# Fitting a nanobody to a helical patch on a DUF4326 protein

Helices are awkward to grip. Most of their backbone polar groups are already paired with each other, so a binder must fit among the side chains and find whatever hydrogen-bonding partners remain free. The site studied here, on a DUF4326 domain-containing protein from Frankiaceae, was mostly helical and mixed leucine, alanine and proline with polar and charged residues.

Target sequence: MNPADLEVLTRIDHGETVVVRLPPLYQPYGPFLRHLKDIGRLVRIDRQTLWGNPFPLRRGATDTERAAMIARYRAWLAGDGPDERTAGTRTFSRSAVLARLPELRGKALACHCTPLACHGDVLAALTRQATL

Starting nanobody: QVKLEESGGGLVQAGGSLRLSCAASERSSYLFVVAWFRQAPGAEREFVAVITWRGGRKYYADSVKGRFTISRDNAKVTVYLQMNNLKREDTAVYFCAVMAVTLNLRSEKVYVYWGQGTQVTVSS

Structure prediction before any mutation:
């Protein structure tokens, strides 16, 4: 296990939620992601899951456009606009996300965007607040 | 899932006091933020007060500041709303609501679990 993977695993073992990168389409998981999946610590947050980002971002989007999209996502979770939003053929629900948010605690959130900023950063930040 | 049970409502004369309780069925990450909302007949539900777990921060609607106090007893998983100097405009069904994270504290749209409500009626 390389040092970067060990650091991620250590953070997850301490209850932190961490964003990790999915391999390119049609490529298999490497050993580390497979391990996380096998121990039940890997959660996909792409648009095939309820955790997906309902706000489209154009190909070639600037850093400013990406930051604006992330701000829209954060505001939407905080109550701005309708509960449901559709992106493509899938409908995403704020209330469904918020009801299940504690399930993300201590998980690796897998998306294609890392190391670029993504909605996974919002989800991870919110789980860090949710402790008793 | 967390179940919430409000109690302590009733009929009270203007100028009087009531103490509402919101009891949770168990300790839960959803008790991280606990709020009271109220709904008068024919009105939209409105924010009343909120308490957060970390730092014990408390926030109030302007209409109740200085008269209402929110507090909690973590040992019993209960949150209280002490209502003093009650007025006719305080007549409403009062609901407690909870969420696991700090979001827009005043927006009902972000609260995950709700109690059934308890009626408060303030007479002259």
């Amino acid at each position: 296990m390389n040092p970067a993977d060990l650091e991620v695993l250590t953070r997850i073992d301490h209850g932190e939620t961490v964003v990790v990168r999915l391999p390119p389409l049609y490529q298999p998981y490497g050993p580390f992601l497979r391990h996380l999946k096998d121990i039940g610590r890997l959660v996909r947050i792409d648009r095939q899951t309820l955790w997906g980002n309902p706000f489209p971002l154009r190909r070639g989007a600037t850093d400013t456009e990406r930051a604006a999209m992330i701000a829209r996502y954060r505001a939407w979770l905080a109550g701005d606009g309708p509960d449901e939003r559709t992106a493509g053929t899938r409908t995403f629900s704020r209330s469904a996300v918020l009801a299940r948010l504690p399930e993300l605690r201590g998980k690796a959130l897998a998306c294609h965007c890392t190391p670029l900023a993504c909605h996974g950063d919002v989800l991870a930040a919110l789980t860090r607040q949710a402790t008793l | 899932q967390v179940k919430l049970e409000e109690s302590g409502g009733g009929l009270v004369q203007a100028g009087g006091s009531l103490r509402l309780s919101c009891a949770a069925s168990e300790r839960s990450s959803y008790l991280f933020v606990v709020a009271w909302f109220r709904q008068a007949p024919g009105a939209e539900r409105e924010f009343v007060a909120v308490i957060t777990w970390r730092g014990g921060r408390k926030y109030y609607a302007d209409s109740v500041k200085g008269r209402f106090t929110i507090s909690r007893d973590n040992a019993k998983v209960t949150v209280y709303l002490q209502m003093n100097n009650l007025k006719r405009e305080d007549t409403a069904v009062y609901f407690c609501a909870v969420m696991a994270v700090t979001l827009n504290l005043r927006s009902e749209k972000v609260y995950v679990y709700w109690g059934q409500g308890t009626q408060v009626t303030v007479s002259s």

Residues are numbered sequentially along each chain, not by an antibody scheme. All structures and changes in binding were computed, not measured. Each design was compared with its parent, the best design up to that point, and mutations always refer to the nanobody.

At the start, Val101, Leu103, Val110 and Val112 of the nanobody's CDR3 loop covered a nonpolar patch formed by target Ala78, Leu98, Ala99, Leu101 and Leu126. CDR1 and CDR2 reached toward target Pro102 and the C-terminus.

## 1. Leu31 to Ser

Changing Leu31 to Ser in CDR1 reduced predicted binding, and the parent was kept. The leucine had no persistent contact with the target, yet the mutant could not be placed reliably. An effect on loop shape was possible, but the contacts offered no explanation.

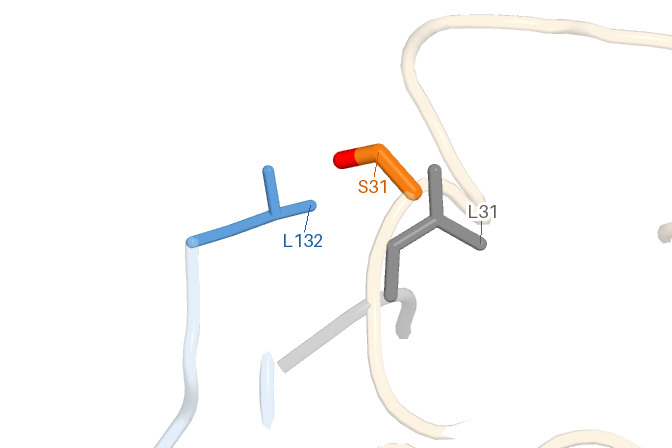
Leu31 to Ser near target Leu132, with the old side chain gray, the new one orange and the target blue, as in every close-up. Dashes in these pictures mark polar contacts in a single prediction; some don't hold up in repeat predictions, and the text doesn't count them.

## 2. Tyr30 to Leu, Phe32 to Arg, Leu103 to Asp

Tyr30 to Leu and Phe32 to Arg in CDR1, with Leu103 to Asp in CDR3, were computed to be strongly unfavorable and were dropped. No dependable complex emerged. Tyr30 had hydrogen-bonded to the target's Ala99 backbone, Phe32 had rested on Gln129, and Leu103 had nestled among Ala78, Leu98 and Leu126. Putting a carboxylate in that greasy patch was a likely cost, though it was not tested alone.

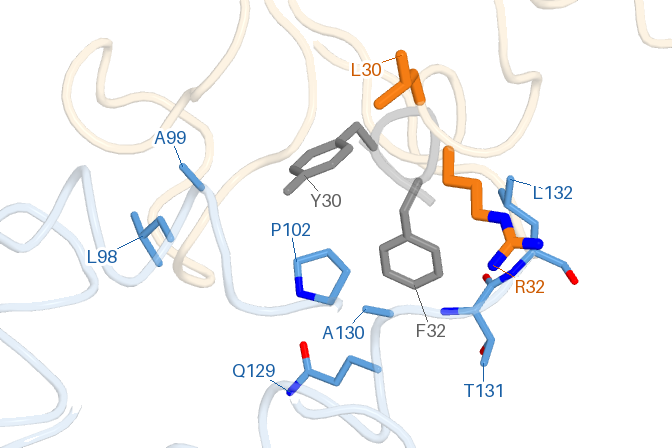
Phe32 to Arg and Tyr30 to Leu, overlaid on the parent's pose near target Ala99, Pro102 and Gln129.

## 3. Ala100 to Asn

With Ala100 to Asn in CDR3, predicted binding was essentially unchanged, so the parent stayed. The alanine had only grazed target Pro102 and Ala130. Asparagine settled against Ala130, but the nanobody's Phe32 lost contact with Gln129, perhaps cancelling the gain.

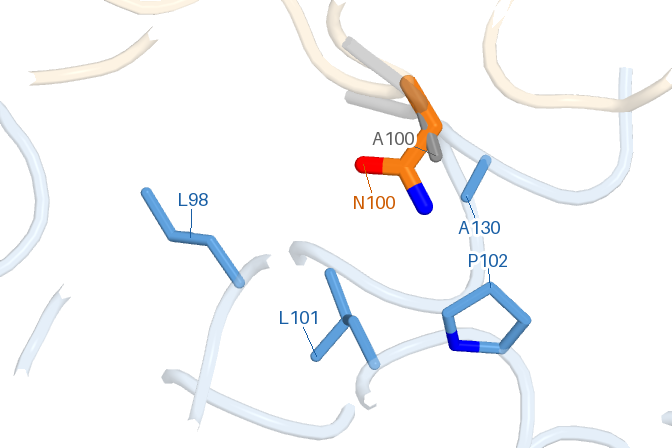
Ala100 to Asn beside target Pro102 and Ala130.

## 4. Arg54 to Leu

Arg54 to Leu in CDR2 was predicted to bind far worse and was discarded. The arginine had merely brushed target Thr131, and the mutant had no reliable binding mode. The swap removed a charge and hydrogen-bond donors, but so slight a contact did not account for the loss.

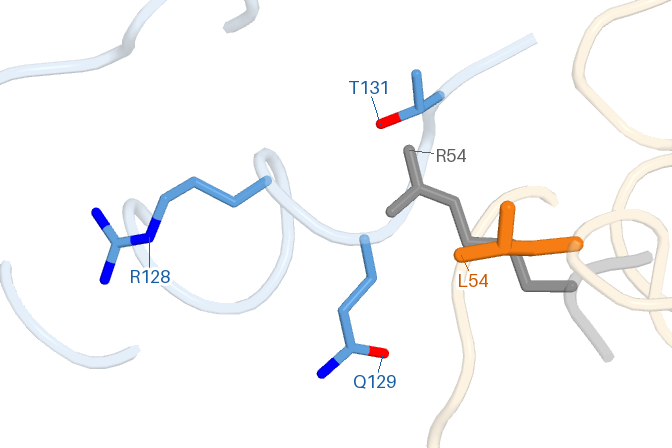
Arg54 to Leu near target Arg128, Gln129 and Thr131.

## 5. Leu31 to Phe, Phe32 to Ala, Leu103 to Ile, Val110 to Thr

Leu31 to Phe and Phe32 to Ala in CDR1, with Leu103 to Ile and Val110 to Thr in CDR3, improved predicted binding. This design became the parent.

Ile103 still met target Ala78 and Leu126 but exchanged Leu98 for Leu77. Thr110, similar in shape to valine, preserved the contacts with Ala78 and Leu98. Phe31 made no lasting contact, and Ala32 gave up the packing on Gln129. Elsewhere in the nanobody, Asn104 gained a hydrogen bond to the target's Ala78 backbone, while the backbone of Thr102 lost one to Gln129. The grip seemed to shift toward Ala78, although no single mutation could be credited.

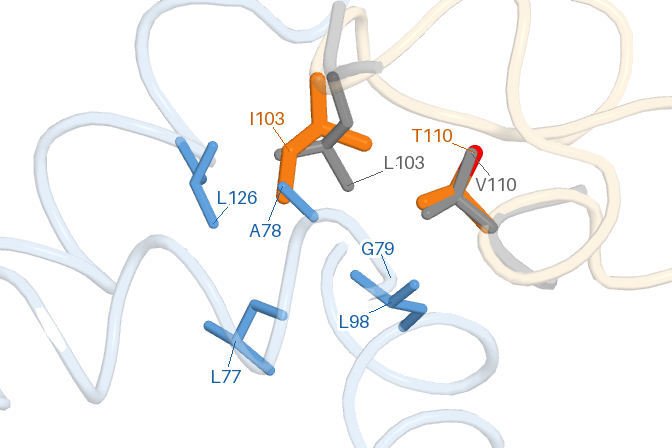
Leu103 to Ile and Val110 to Thr among target Leu77, Ala78, Leu98 and Leu126.

## 6. Ser29 to Ala, Ala32 to Val, Asn104 to Arg, Thr110 to Val

The calculation disfavored Ser29 to Ala and Ala32 to Val in CDR1, combined with Asn104 to Arg and Thr110 to Val in CDR3. The parent remained.

Ala29 gained packing on target Pro102, Val32 stayed peripheral, and Val110 matched threonine's contacts. Arg104 formed a salt bridge with target Asp80, but the hydrogen bond to Ala78 disappeared, as did the contacts of the nanobody's Ile103 with Leu77 and Ala78. The ion pair apparently could not repay those losses.

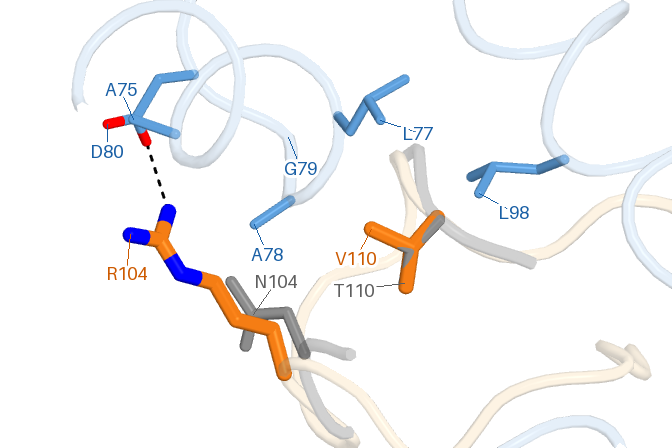
Thr110 to Val and Asn104 to Arg near target Ala78, Asp80 and Leu98.

## 7. Val101 to Ile

Val101 to Ile in CDR3 was expected to give a weaker binder and was not kept. Valine had lain against target Leu101 and Ala130. Isoleucine retained Leu101 and reached Pro102 and Leu126 in place of Ala130. Broader contact did not help, perhaps because the extra carbon disturbed a close fit.

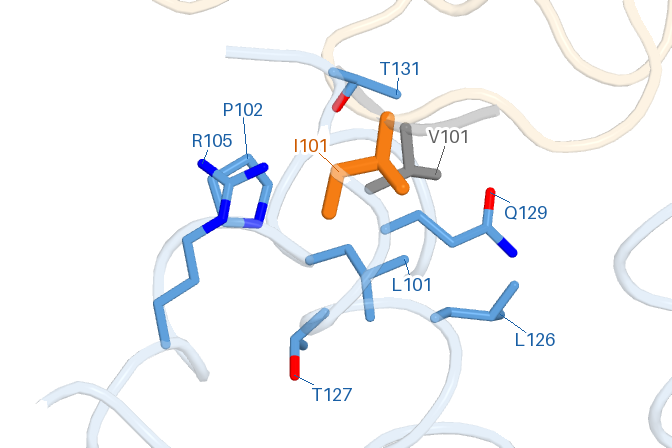
Val101 to Ile beside target Leu101, Pro102 and Leu126.

## 8. Ser29 to Phe, Gly55 to Asp, Thr102 to Leu

Predicted binding fell sharply with Ser29 to Phe, Gly55 to Asp and Thr102 to Leu, one in each CDR, and all were dropped. Ser29 and Thr102 had only skimmed the target, and Gly55 had no steady contact. Added bulk or lost glycine flexibility might have mattered, but no trustworthy complex was available to show it.

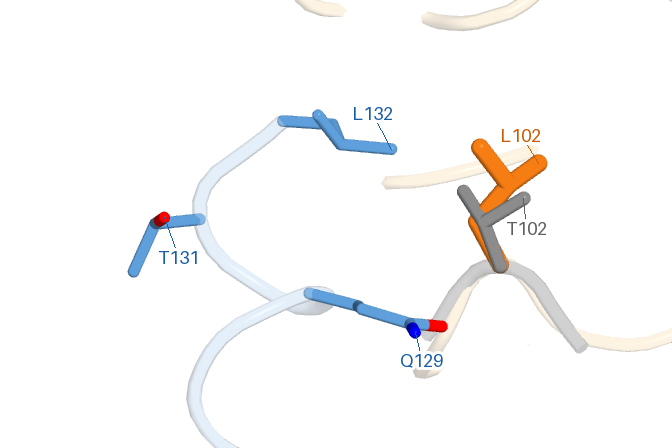
Thr102 to Leu near target Gln129, Thr131 and Leu132.

## 9. Ser28 to Gly, Arg54 to Leu, Asn104 to Gln, Lys109 to Tyr

Ser28 to Gly in CDR1, Arg54 to Leu in CDR2, and Asn104 to Gln and Lys109 to Tyr in CDR3 were strongly disfavored by the calculation. The mutant could not be positioned with confidence, and the parent stood.

Ser28 had been marginal, whereas Arg54 had leaned on target Thr131 and Lys109 on Gly79. Glutamine's longer reach may have spoiled the hydrogen bond from position 104 to target Ala78, but Arg54 to Leu had already been very unfavorable alone.

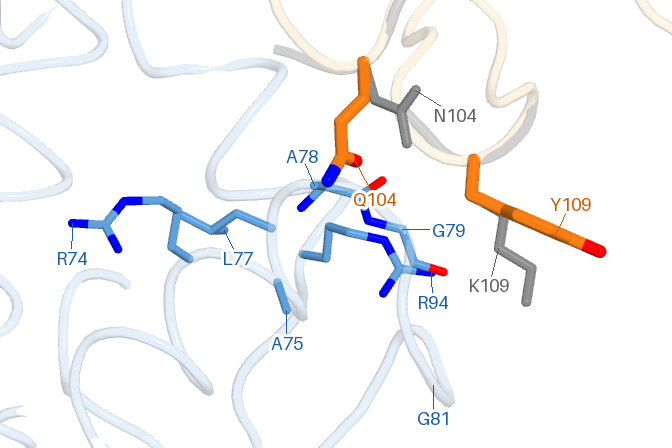
Lys109 to Tyr and Asn104 to Gln, overlaid on the parent's pose near target Ala78, Gly79 and Arg94.

## 10. Ser107 to Asn

Ser107 to Asn in CDR3 was computed to be favorable and was carried forward. Serine had hovered at the edge of target Ala78 and Gly79, whereas asparagine hydrogen-bonded to the Ala78 backbone. Ala78 lay at the end of a helix, where carbonyls often lack partners, and the longer amide side chain plausibly reached one that serine could not.

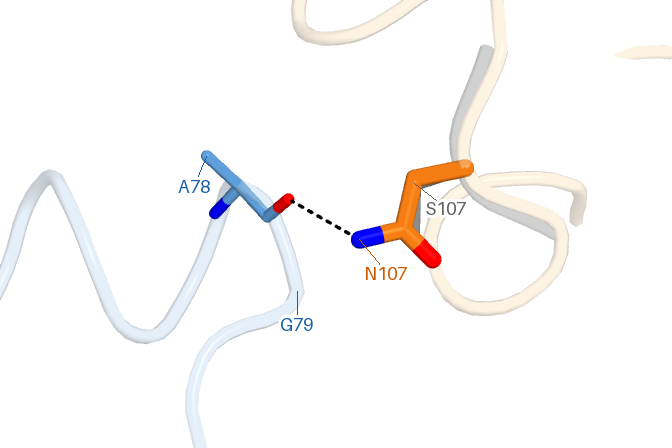
Ser107 to Asn beside target Ala78 and Gly79.

## 11. Trp53 to Leu, Ala100 to Val, Thr102 to Leu, Ile103 to Leu

Trp53 to Leu in CDR2, with Ala100 to Val, Thr102 to Leu and Ile103 to Leu in CDR3, greatly reduced predicted binding. None was retained. Trp53 had covered target Leu132, Ala100 had met Pro102, and Ile103 had contacted Leu77, Ala78 and Leu126, while Thr102 was peripheral. Every replacement was hydrophobic, suggesting that shape mattered too, but the lack of a credible complex left the cause open.

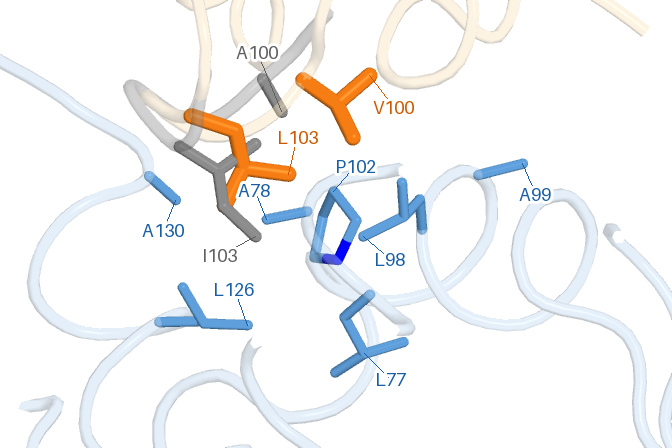
Ile103 to Leu and Ala100 to Val near target Leu77, Ala78, Pro102 and Leu126.

## 12. Tyr30 to Asp, Ala100 to Asn, Thr102 to Leu, Ile103 to Leu

A design with Tyr30 to Asp in CDR1 and Ala100 to Asn, Thr102 to Leu and Ile103 to Leu in CDR3 was predicted to bind worse, leaving the parent in place.

Asp30 gave up tyrosine's hydrogen bond to target Ala99 for a salt bridge with Arg105. Asn100 bonded to the backbone of Leu98 and Ala99, Leu102 met Gln129 and Leu132, and Leu103 moved from Leu77 to Leu98. However, the nanobody's Trp53 left target Leu132, and Asn104 lost its bond to Ala78. As in design 6, a new salt bridge came with a weaker modelled hold on the helix end.

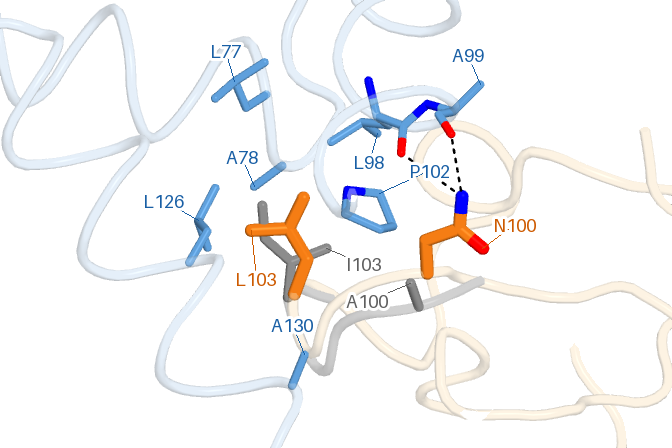
Ile103 to Leu and Ala100 to Asn near target Leu77, Ala78, Leu98 and Ala99.

## 13. Arg54 to Ile, Ala100 to His, Lys109 to His

Arg54 to Ile in CDR2, with Ala100 to His and Lys109 to His in CDR3, was computed to be unfavorable and was set aside. Neither residue at position 54 held a steady contact. Lys109 had sat near the like charge of target Arg94, to which His109 made a backbone hydrogen bond. His100 bonded to the target's Ala99 backbone and packed against Ala99 and Pro102, just where the nanobody's Tyr30 lost its contacts. The larger residue may have displaced its neighbor.

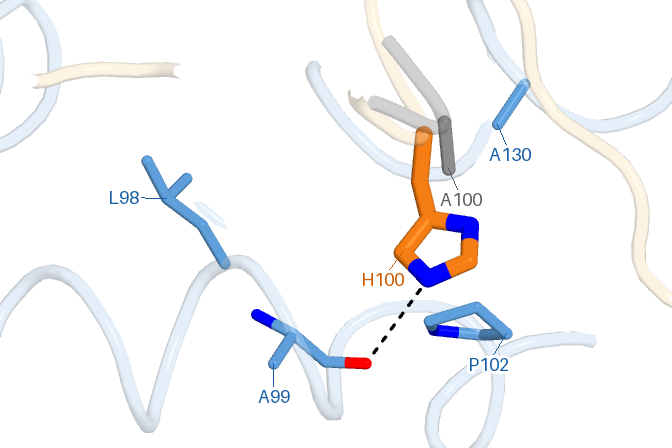
Ala100 to His beside target Ala99 and Pro102.

## 14. Ser29 to Asn, Arg54 to Gly, Thr102 to Asn, Tyr113 to Asp

Ser29 to Asn in CDR1, Arg54 to Gly in CDR2, and Thr102 to Asn and Tyr113 to Asp in CDR3 were expected to make a much weaker binder and were rejected. The original residues had touched the target lightly at most, and the mutant's placement was uncertain, so contacts did not explain the result.

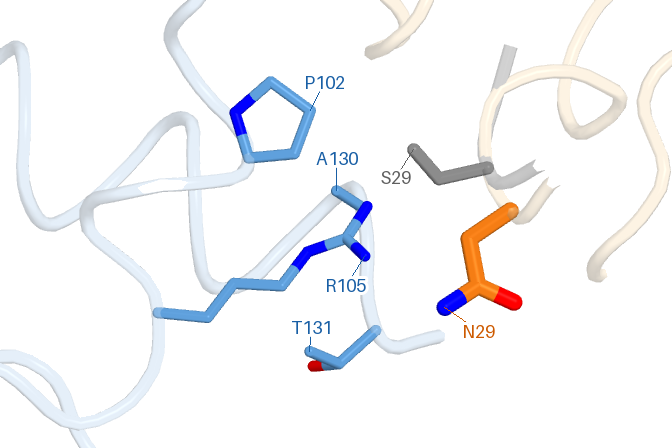
Ser29 to Asn near target Pro102 and Arg105.

## 15. Val33 to Ala, Thr52 to Ile, Lys58 to Thr

The calculation favored Val33 to Ala in CDR1 with Thr52 to Ile and Lys58 to Thr in CDR2, making this the new parent. None of these positions had a steady target contact before or after. The nanobody's Val101 shifted from target Ala130 to Pro102, and Tyr30 lost its hydrogen bond and packing with Ala99. The mutations may have reseated the loops, but the contacts did not clearly explain the gain.

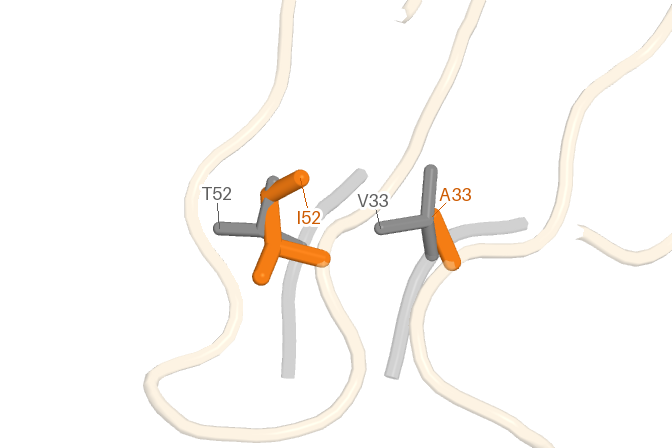
Val33 to Ala and Thr52 to Ile, with no target residue close enough to be drawn.

## 16. Thr102 to Ile, Ile103 to Leu, Lys109 to Arg, Thr110 to Arg

Thr102 to Ile, Ile103 to Leu, Lys109 to Arg and Thr110 to Arg, all in CDR3, sharply reduced predicted binding and were dropped. No reliable complex was found. Thr102 had been peripheral, but Ile103 had sat in the nonpolar patch and Lys109 against target Gly79. Thr110 had fitted against target Ala78 and Leu98, probably a poor home for a long, charged arginine, though that mutation was not isolated.

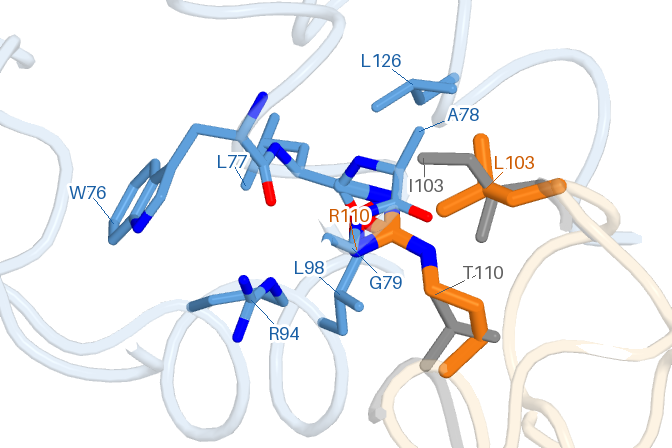
Thr110 to Arg and Ile103 to Leu near target Ala78, Arg94 and Leu98.

## The resulting nanobody

Design 15 was the best overall, combining the mutations of designs 5, 10 and 15. It was predicted to bind far better than the starting nanobody, with moderate confidence in the modelled interface.

Final sequence: QVKLEESGGGLVQAGGSLRLSCAASERSSYFAAVAWFRQAPGAEREFVAVIIWRGGRTYYADSVKGRFTISRDNAKVTVYLQMNNLKREDTAVYFCAVMAVTINLRNEKTYVYWGQGTQVTVSS

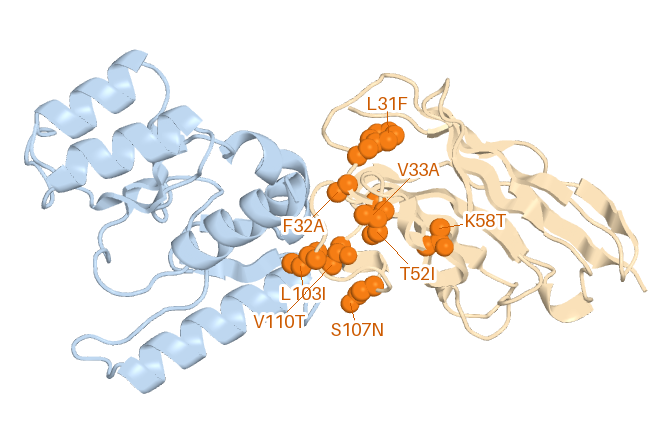
The final complex, with the target pale blue, the nanobody pale orange and side chains that differ from the start as orange spheres.

## What the predictions favored

The predictions favored compact, uncharged CDR3 side chains on the nonpolar patch. Val101 met target Leu101 and Pro102, Ile103 met Leu77, Ala78 and Leu126, Thr110 met Ala78 and Leu98, and Val112 met Leu98 and Ala99. Short amides at nanobody positions 104 and 107 bonded to the target's Ala78 backbone, with Asn107 the only gain traced to a single mutation.

Around this core, the nanobody's Tyr30 and small Ala100 rested on target Pro102, Lys109 lay against Gly79, and Arg54 bonded to the Thr131 backbone. Every design that replaced Arg54 was predicted to bind worse, though the reason remained unclear.

The calculations argued against enlarging Val101 or putting serine at position 31. With less certainty, since these mutations came in groups, they also disfavored charges at 103 or 110, replacements of Thr102, and salt bridges gained at the expense of the hydrogen bond from Asn104 to target Ala78.